The target was a VOC family protein from Actinomycetes.

Target sequence: MRPYQVAEIPSLLEEDRGLDSESQDRVNAAPSVTAFDHIRLDVADIDVAERFYADALGLSSVVRYDLADRVILQMAPDGRPAGVELWQERDLVPDPHPTHHVAFRVADVPALVEHIRALGYRIVTEPHRIAQETVAFVADPDHHTIELNDFLGRPTAGAPA

Starting minibinder sequence: MIIITVKAVGAPSMTLELDDDDADDDDVLARAKALAREYRRRLRRLRRRHRGSSSNPRLVVSPERR

A model of the two together, with the target as the first chain:
């Protein structure tokens, strides 16, 4: 029994055509969430925050909204749909949470931490091992806590060696 | 009248005019987000046929009341 077999849609171009009605019945079940989209982070200065997420973390700017009393910037890893929404608003004072944080997957945690340090940003927790993972924490300019990890909590499904 | 302009570097801008003079800022933001998604969808369709445009350009959306 293979609980995470991905072979049911190995190629959408060749196999989806001509499926009978029995195979389609499960597709029209109850509505549900289809993907994580973003988390909002309140920031004091959108340009300062953008610099951190771009230069320190390597996120790309996706879309900026310049409204009368607020500026909103969505950023995500290049080519990915989900990320952060940075929110600057008149009279809004960021209130970073003491224990909630955003986490990003990173291939080389120690190397990224040294890059972030070289840019002059705050390292909250130095890289360290937890089981088979390396984890570190940094702070953005508004003191939001950012987790960096190389977590491999599940096998890479369908990927060849 | 509210005029919403979306821009991307290296592409034509797109403008939407709204007759709703009384829309509040949350409604304007919702309309701006919808326009940005439509513009992105159109850009993706056009750039899919041109390998040199595989990166997603940054969008800037600017609603203006008149």
């Amino acid at each position: 029994m293979r609980p995470y077999q991905v072979a049911e849609i190995p190629s959408l171009l060749e196999e989806d055509r001509g499926l009978d009605s029995e195979s389609q019945d499960r597709v029209n079940a109850a509505p549900s969430v289809t993907a994580f989209d973003h988390i909002r982070l309140d920031v004091a200065d959108i340009d300062v925050a953008e610099r951190f997420y771009a230069d320190a973390l390597g996120l790309s700017s996706v879309v900026r909204y310049d409204l009368a009393d607020r500026v909103i910037l969505q950023m995500a890893p290049d080519g990915r749909p989900a990320g952060v929404e940075l929110w600057q608003e008149r009279d809004l004072v960021p209130d970073p949470h003491p224990t909630h944080h955003v986490a990003f997957r990173v291939a080389d945690v120690p190397a990224l931490v040294e890059h972030i340090r070289a840019l002059g940003y705050r390292i909250v927790t130095e890289p360290h091992r937890i089981a088979q993972e390396t984890v570190a924490f940094v702070a953005d300019p508004d003191h939001h806590t950012i987790e960096l990890n190389d977590f491999l909590g599940r096998p890479t499904a369908g990927a060849p060696a | 009248m509210i005029i919403i302009t979306v821009k991307a570097v290296g592409a034509p801008s797109m403008t939407l005019e709204l007759d709703d003079d009384d829309a509040d800022d949350d409604d304007v933001l919702a309309r701006a987000k919808a326009l940005a998604r439509e513009y992105r969808r159109r850009l993706r369709r056009l750039r899919r046929r041109h390998r040199g445009s595989s990166s997603n350009p940054r969008l800037v959306v600017s609603p203006e009341r008149r």

All structures and effects reported here were predicted by modelling and, although plausible, have not been tested by experiment.

The first mutant changed binder leucine 18 to tryptophan and arginine 58 to isoleucine. It was predicted to improve binding and became the running best. Arg58, in a loop, had formed a salt bridge with target Glu50 but lay near the like charge of Arg64. Ile58 gave up both, kept the contact with target Ser61 and added Val63. A nonpolar side chain may have suited this spot better, although Trp18, which had no steady target contact, could also have contributed.

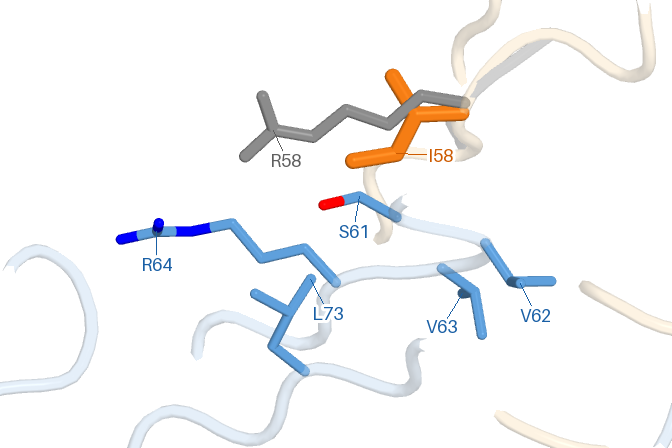
Binder arginine 58 to isoleucine near target Ser61, Val63 and Arg64, with the old binder overlaid on the new pose (old side chain gray, new one orange, target residues blue). Each close-up shows one of several predicted models, with close polar atoms joined by dashes; the discussion ignores those that don't recur across predictions.

Changing aspartate 25 to isoleucine, leucine 59 to valine and serine 62 to lysine made the modelled interaction far weaker. Binder Leu59 had paired its backbone with target Val62 and Arg64 while resting against Val63; Asp25 had lain near target Asp69, and Ser62 had only grazed Asp66. The mutant could not be placed reliably, so no substitution could be singled out.

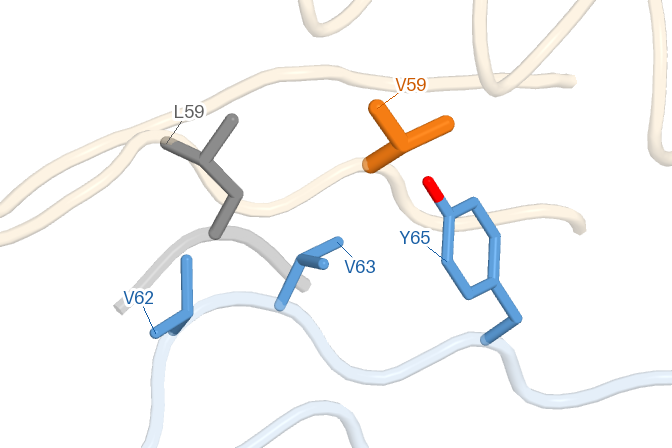
Binder leucine 59 to valine, overlaid on the earlier pose beside target Val62, Val63 and Tyr65.

A mutant combining lysine 7 to glutamate with isoleucine 58 to arginine underperformed in silico. Its position on the target was uncertain. Binder Lys7 had made no lasting contact, whereas Ile58 had lain against target Ser61 and Val63, where a charged side chain was perhaps less welcome.

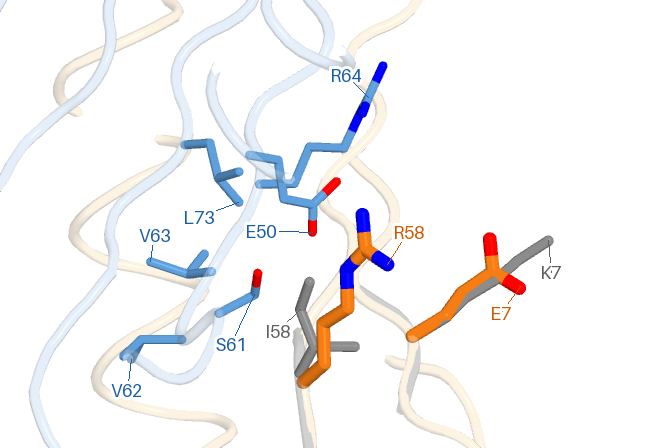
Binder isoleucine 58 to arginine and lysine 7 to glutamate, overlaid on the earlier pose with target Glu50, Ser61, Val63 and Arg64.

Pairing tyrosine 39 to phenylalanine with isoleucine 58 to arginine was predicted to impair binding severely. Again no dependable pose emerged. Binder Tyr39 had not engaged the target, so suspicion fell on the substitution shared with the previous mutant, though neither tested it alone.

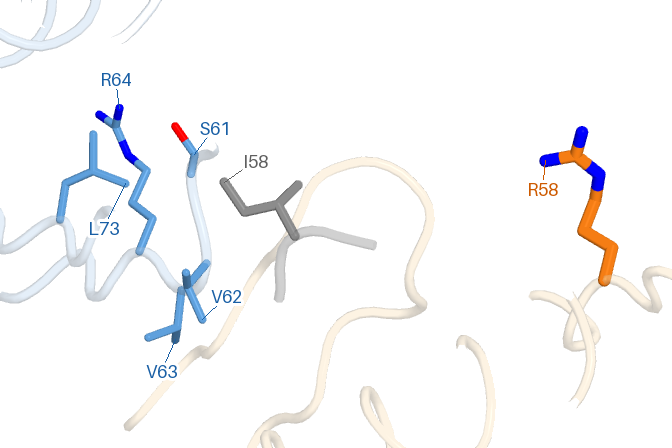
Binder isoleucine 58 to arginine, overlaid on the earlier pose near target Ser61, Val63 and Arg64.

With leucine 29 to arginine and leucine 59 to isoleucine, the modelled interaction became much weaker. Leu29, on the binder's helix, had nestled among target Tyr65, Leu67, Ile72 and Trp87. The model found no convincing placement, but a charge in this hydrophobic patch seemed a likelier cause than the conservative substitution at 59.

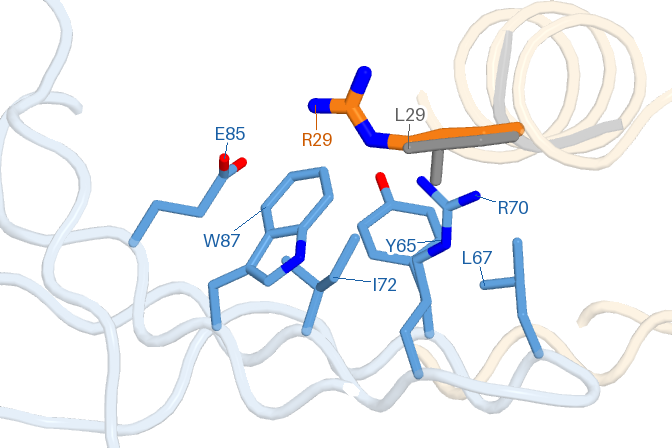
Binder leucine 29 to arginine, overlaid on the earlier pose among target Tyr65, Leu67, Ile72 and Trp87.

Leucine 59 to arginine, together with proline 63 to valine, was predicted to impair binding. The binder adopted a different pose, in which Arg59 formed a salt bridge with target Asp66 but approached the positive Arg64. Its backbone hydrogen bonds and packing on target Val63 were gone, and the new valine lost the proline's contact with target Leu67. The salt bridge apparently could not compensate.

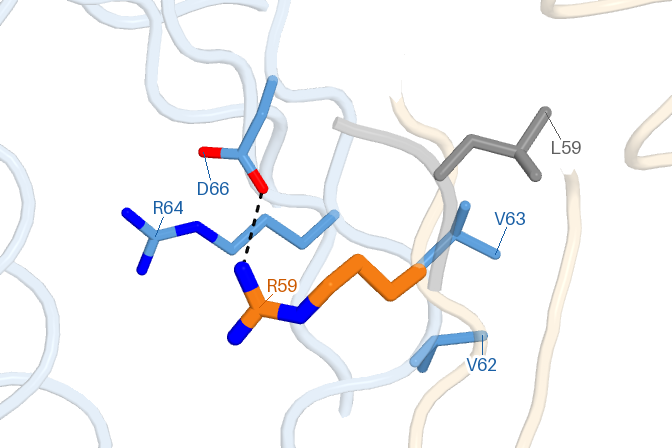
Binder leucine 59 to arginine beside target Val62, Val63, Arg64 and Asp66.

The single substitution of alanine 32 to methionine strengthened the modelled interaction and was carried forward. From the binder's helix, alanine had reached only target Tyr65; methionine also reached Leu67, and the pose shifted. The longer, flexible side chain probably covered more hydrophobic surface in this design.

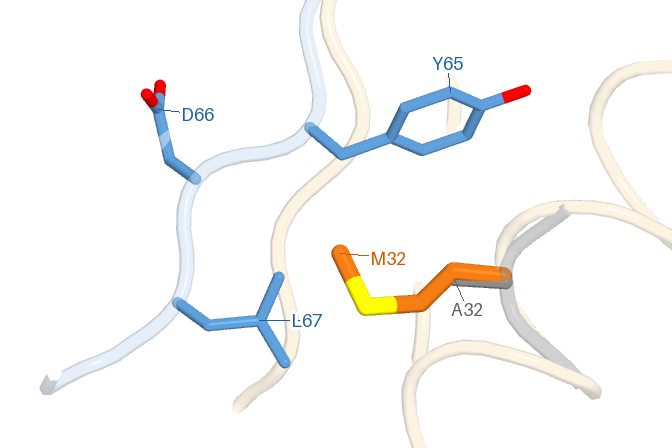
Binder alanine 32 to methionine near target Tyr65, Asp66 and Leu67, with the old binder overlaid on the new pose.

Aspartate 25 to tyrosine plus valine 61 to phenylalanine underperformed badly in silico. Binder Val61 had hydrogen-bonded to the backbone of target Arg64 and Asp66 and leaned on Tyr65. A bulky ring might have crowded this strand pairing, but without a trustworthy pose, the tyrosine replacing Asp25 near target Asp69 was also suspect.

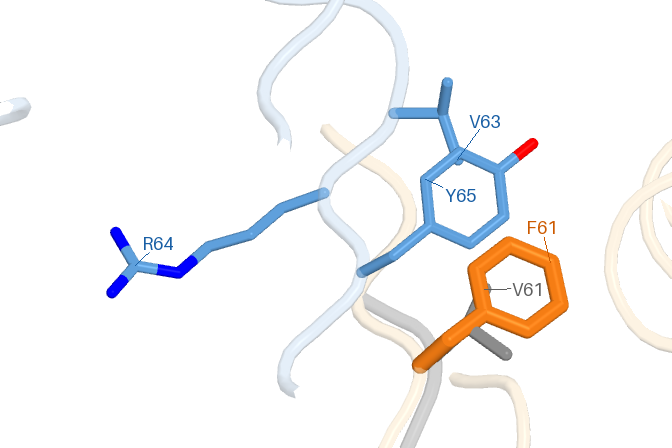
Binder valine 61 to phenylalanine beside target Val63, Arg64 and Tyr65.

Substituting isoleucine 58 to threonine and leucine 59 to glutamine was predicted to impair binding greatly. Both original side chains had lain against target Val63. Their polar replacements plausibly suited that nonpolar neighbour poorly, although the complex was too uncertain to show new contacts.

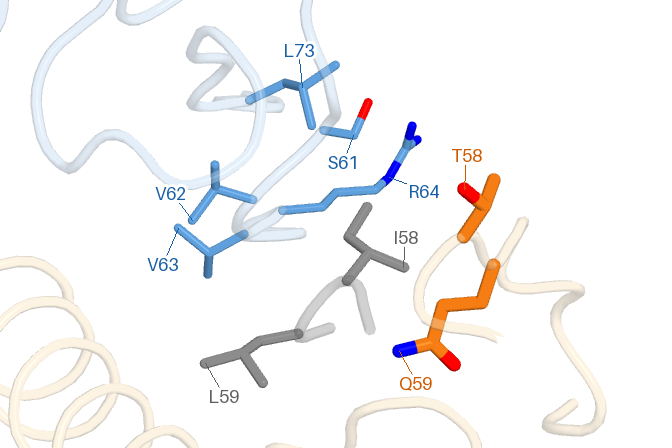
Binder isoleucine 58 to threonine and leucine 59 to glutamine, overlaid on the earlier pose near target Ser61, Val62 and Val63.

The modelled interaction grew weaker with tryptophan 18 to isoleucine, arginine 31 to alanine and methionine 32 to alanine. Binder Ala32 kept target Tyr65 but no longer reached Leu67, which may have contributed. Positions 18 and 31 had no steady target contact before or after, though indirect effects remained possible.

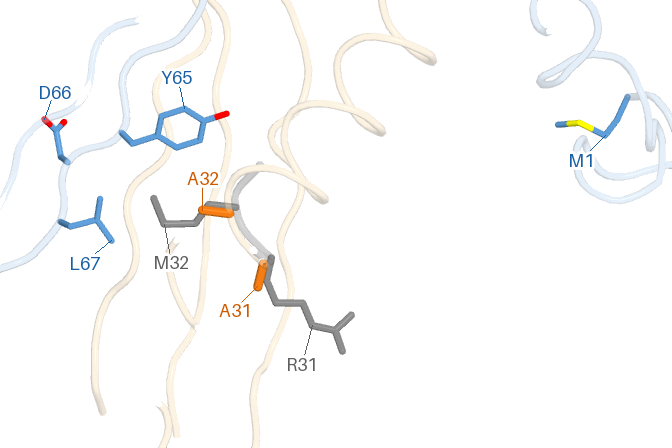
Binder methionine 32 to alanine and arginine 31 to alanine, with target Met1, Tyr65, Asp66 and Leu67.

On its own, leucine 59 to arginine fell far below the running best in silico. No reliable pose remained. This isolated the cost of replacing the leucine that had paired with the target strand and covered Val63, probably because arginine brought a charge to a nonpolar site near target Arg64.

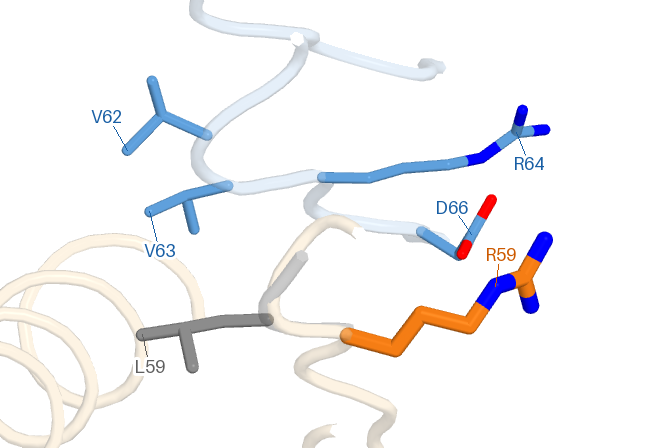
Binder leucine 59 to arginine near target Val62, Val63, Arg64 and Asp66.

Alanine 30 to isoleucine with proline 63 to alanine outperformed the running best in silico and replaced it. Binder Pro63 had by then only brushed target Asp66, whereas Ala63 formed a backbone hydrogen bond with it. Unlike proline, alanine has an amide hydrogen to donate, which may have extended the strand pairing. The pose shifted and binder Ile58 left target Val63. Ile30 made no persistent contact, but its share of the gain was unknown.

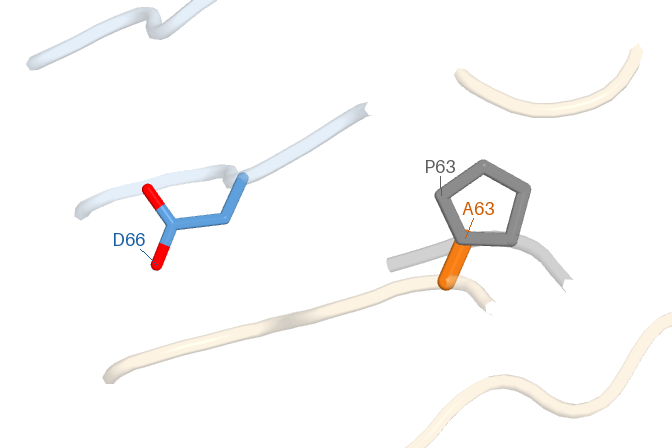
Binder proline 63 to alanine beside target Asp66.

Serine 13 to proline, methionine 32 to alanine and leucine 59 to isoleucine were together predicted to improve binding, and all were retained. Binder Ile59 preserved leucine's contacts, Ala32 lost target Leu67, and Pro13 sat in a loop without steady target contact. As the pose shifted, binder Asp25 settled against target Asp69, Leu29 exchanged Tyr65 for Arg70, and Ala63 lost its hydrogen bond. These mixed changes did not clearly explain the gain, but methionine was evidently dispensable here.

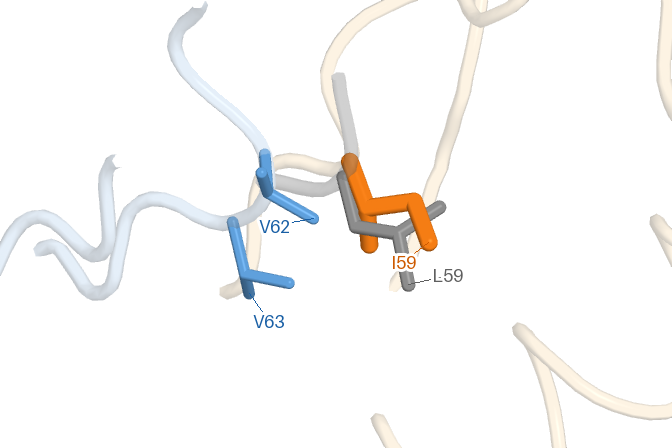
Binder leucine 59 to isoleucine beside target Val62 and Val63.

Aspartate 26 to phenylalanine and isoleucine 59 to valine weakened the modelled interaction. Binder Val59 kept the strand contacts, but Phe26 lost the salt bridge to target Arg70 and gained nothing. In the shifted pose, binder Asp25 and Leu29 also stopped packing against target Asp69 and Arg70, respectively. The lost charge pair was a plausible cause, although the smaller valine could have mattered.

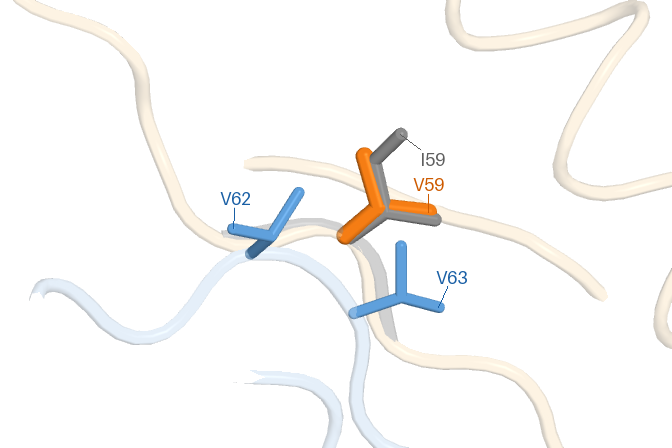
Binder isoleucine 59 to valine beside target Val62 and Val63.

A mutant carrying leucine 29 to phenylalanine, isoleucine 59 to valine and valine 61 to serine was predicted to impair binding sharply. Binder Val59 and Ser61 kept their predecessors' contacts, and Phe29 stayed in the hydrophobic patch, touching target Tyr65 instead of Arg70. Binder Asp25 gained contacts with target Ala68 and the Asp69 backbone, while Lys33 lost its salt bridge to Glu85. That loss, the larger ring or the polar serine may have contributed, but the contacts hardly explained so large a drop.

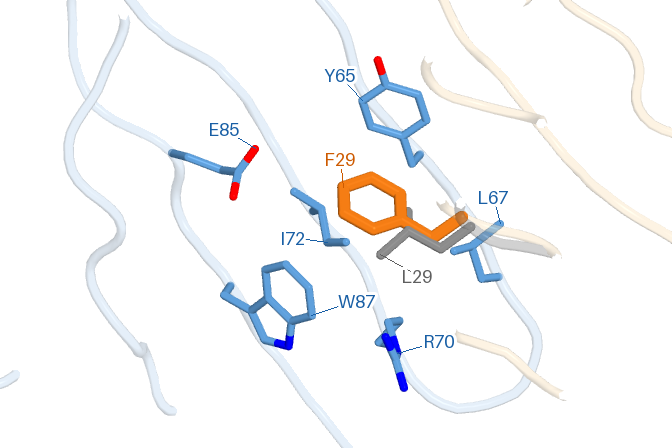
Binder leucine 29 to phenylalanine among target Tyr65, Leu67, Arg70, Ile72, Glu85 and Trp87.

Lysine 33 to arginine with isoleucine 59 to leucine left predicted binding essentially unchanged, and the running best stood. Binder Arg33, like lysine, lay on target Tyr65 and formed a salt bridge with Glu85, while Leu59 reproduced the isoleucine's contacts. Each pair of similar side chains appeared interchangeable.

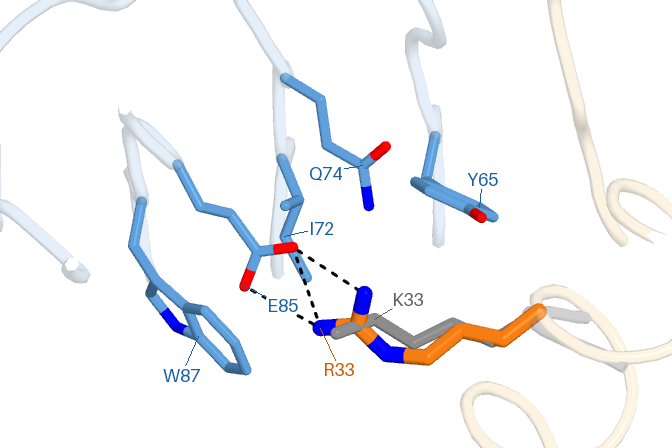
Binder lysine 33 to arginine near target Tyr65, Glu85 and Trp87.

The best design overall carried Pro13, Trp18, Ile30, Ile58, Ile59 and Ala63. It far outperformed the starting design in silico, and its interface was confidently predicted.

Final sequence: MIIITVKAVGAPPMTLEWDDDDADDDDVLIRAKALAREYRRRLRRLRRRHRGSSSNPIIVVSAERR

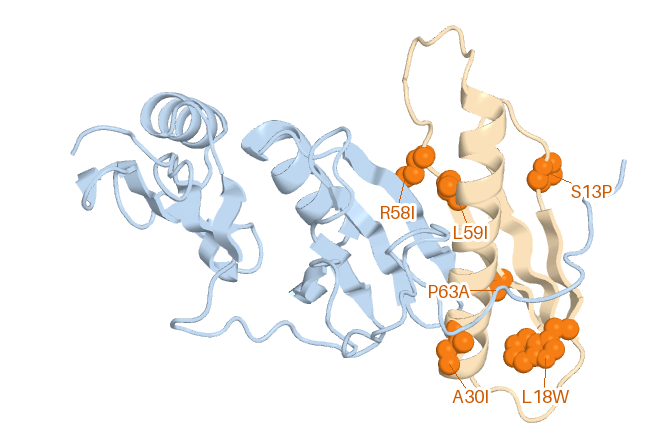
The final complex, with the target pale blue, the binder pale orange and the side chains that differ from the start as orange spheres.

The predictions favored a binder that paired a strand with target Val62, Arg64 and Asp66 and laid a helix over the adjoining hydrophobic patch. On the strand, they favored leucine or isoleucine at 59 against target Val63 and valine at 61 against Tyr65, with isoleucine at the preceding loop position 58. On the helix, they favored Leu29 against target Leu67, Ile72 and Trp87, and nonpolar residues at 32 and 36 over Tyr65. Binder Asp26 and either lysine or arginine at 33 complemented target Arg70 and Glu85. Arginine at 59 was the clearest thing to avoid. Arginine at 29 or 58, polar residues at 58, 59 or 61, valine at 59, and aromatic rings at 25, 26, 29 or 61 also looked unfavorable, though each was tested only alongside other substitutions.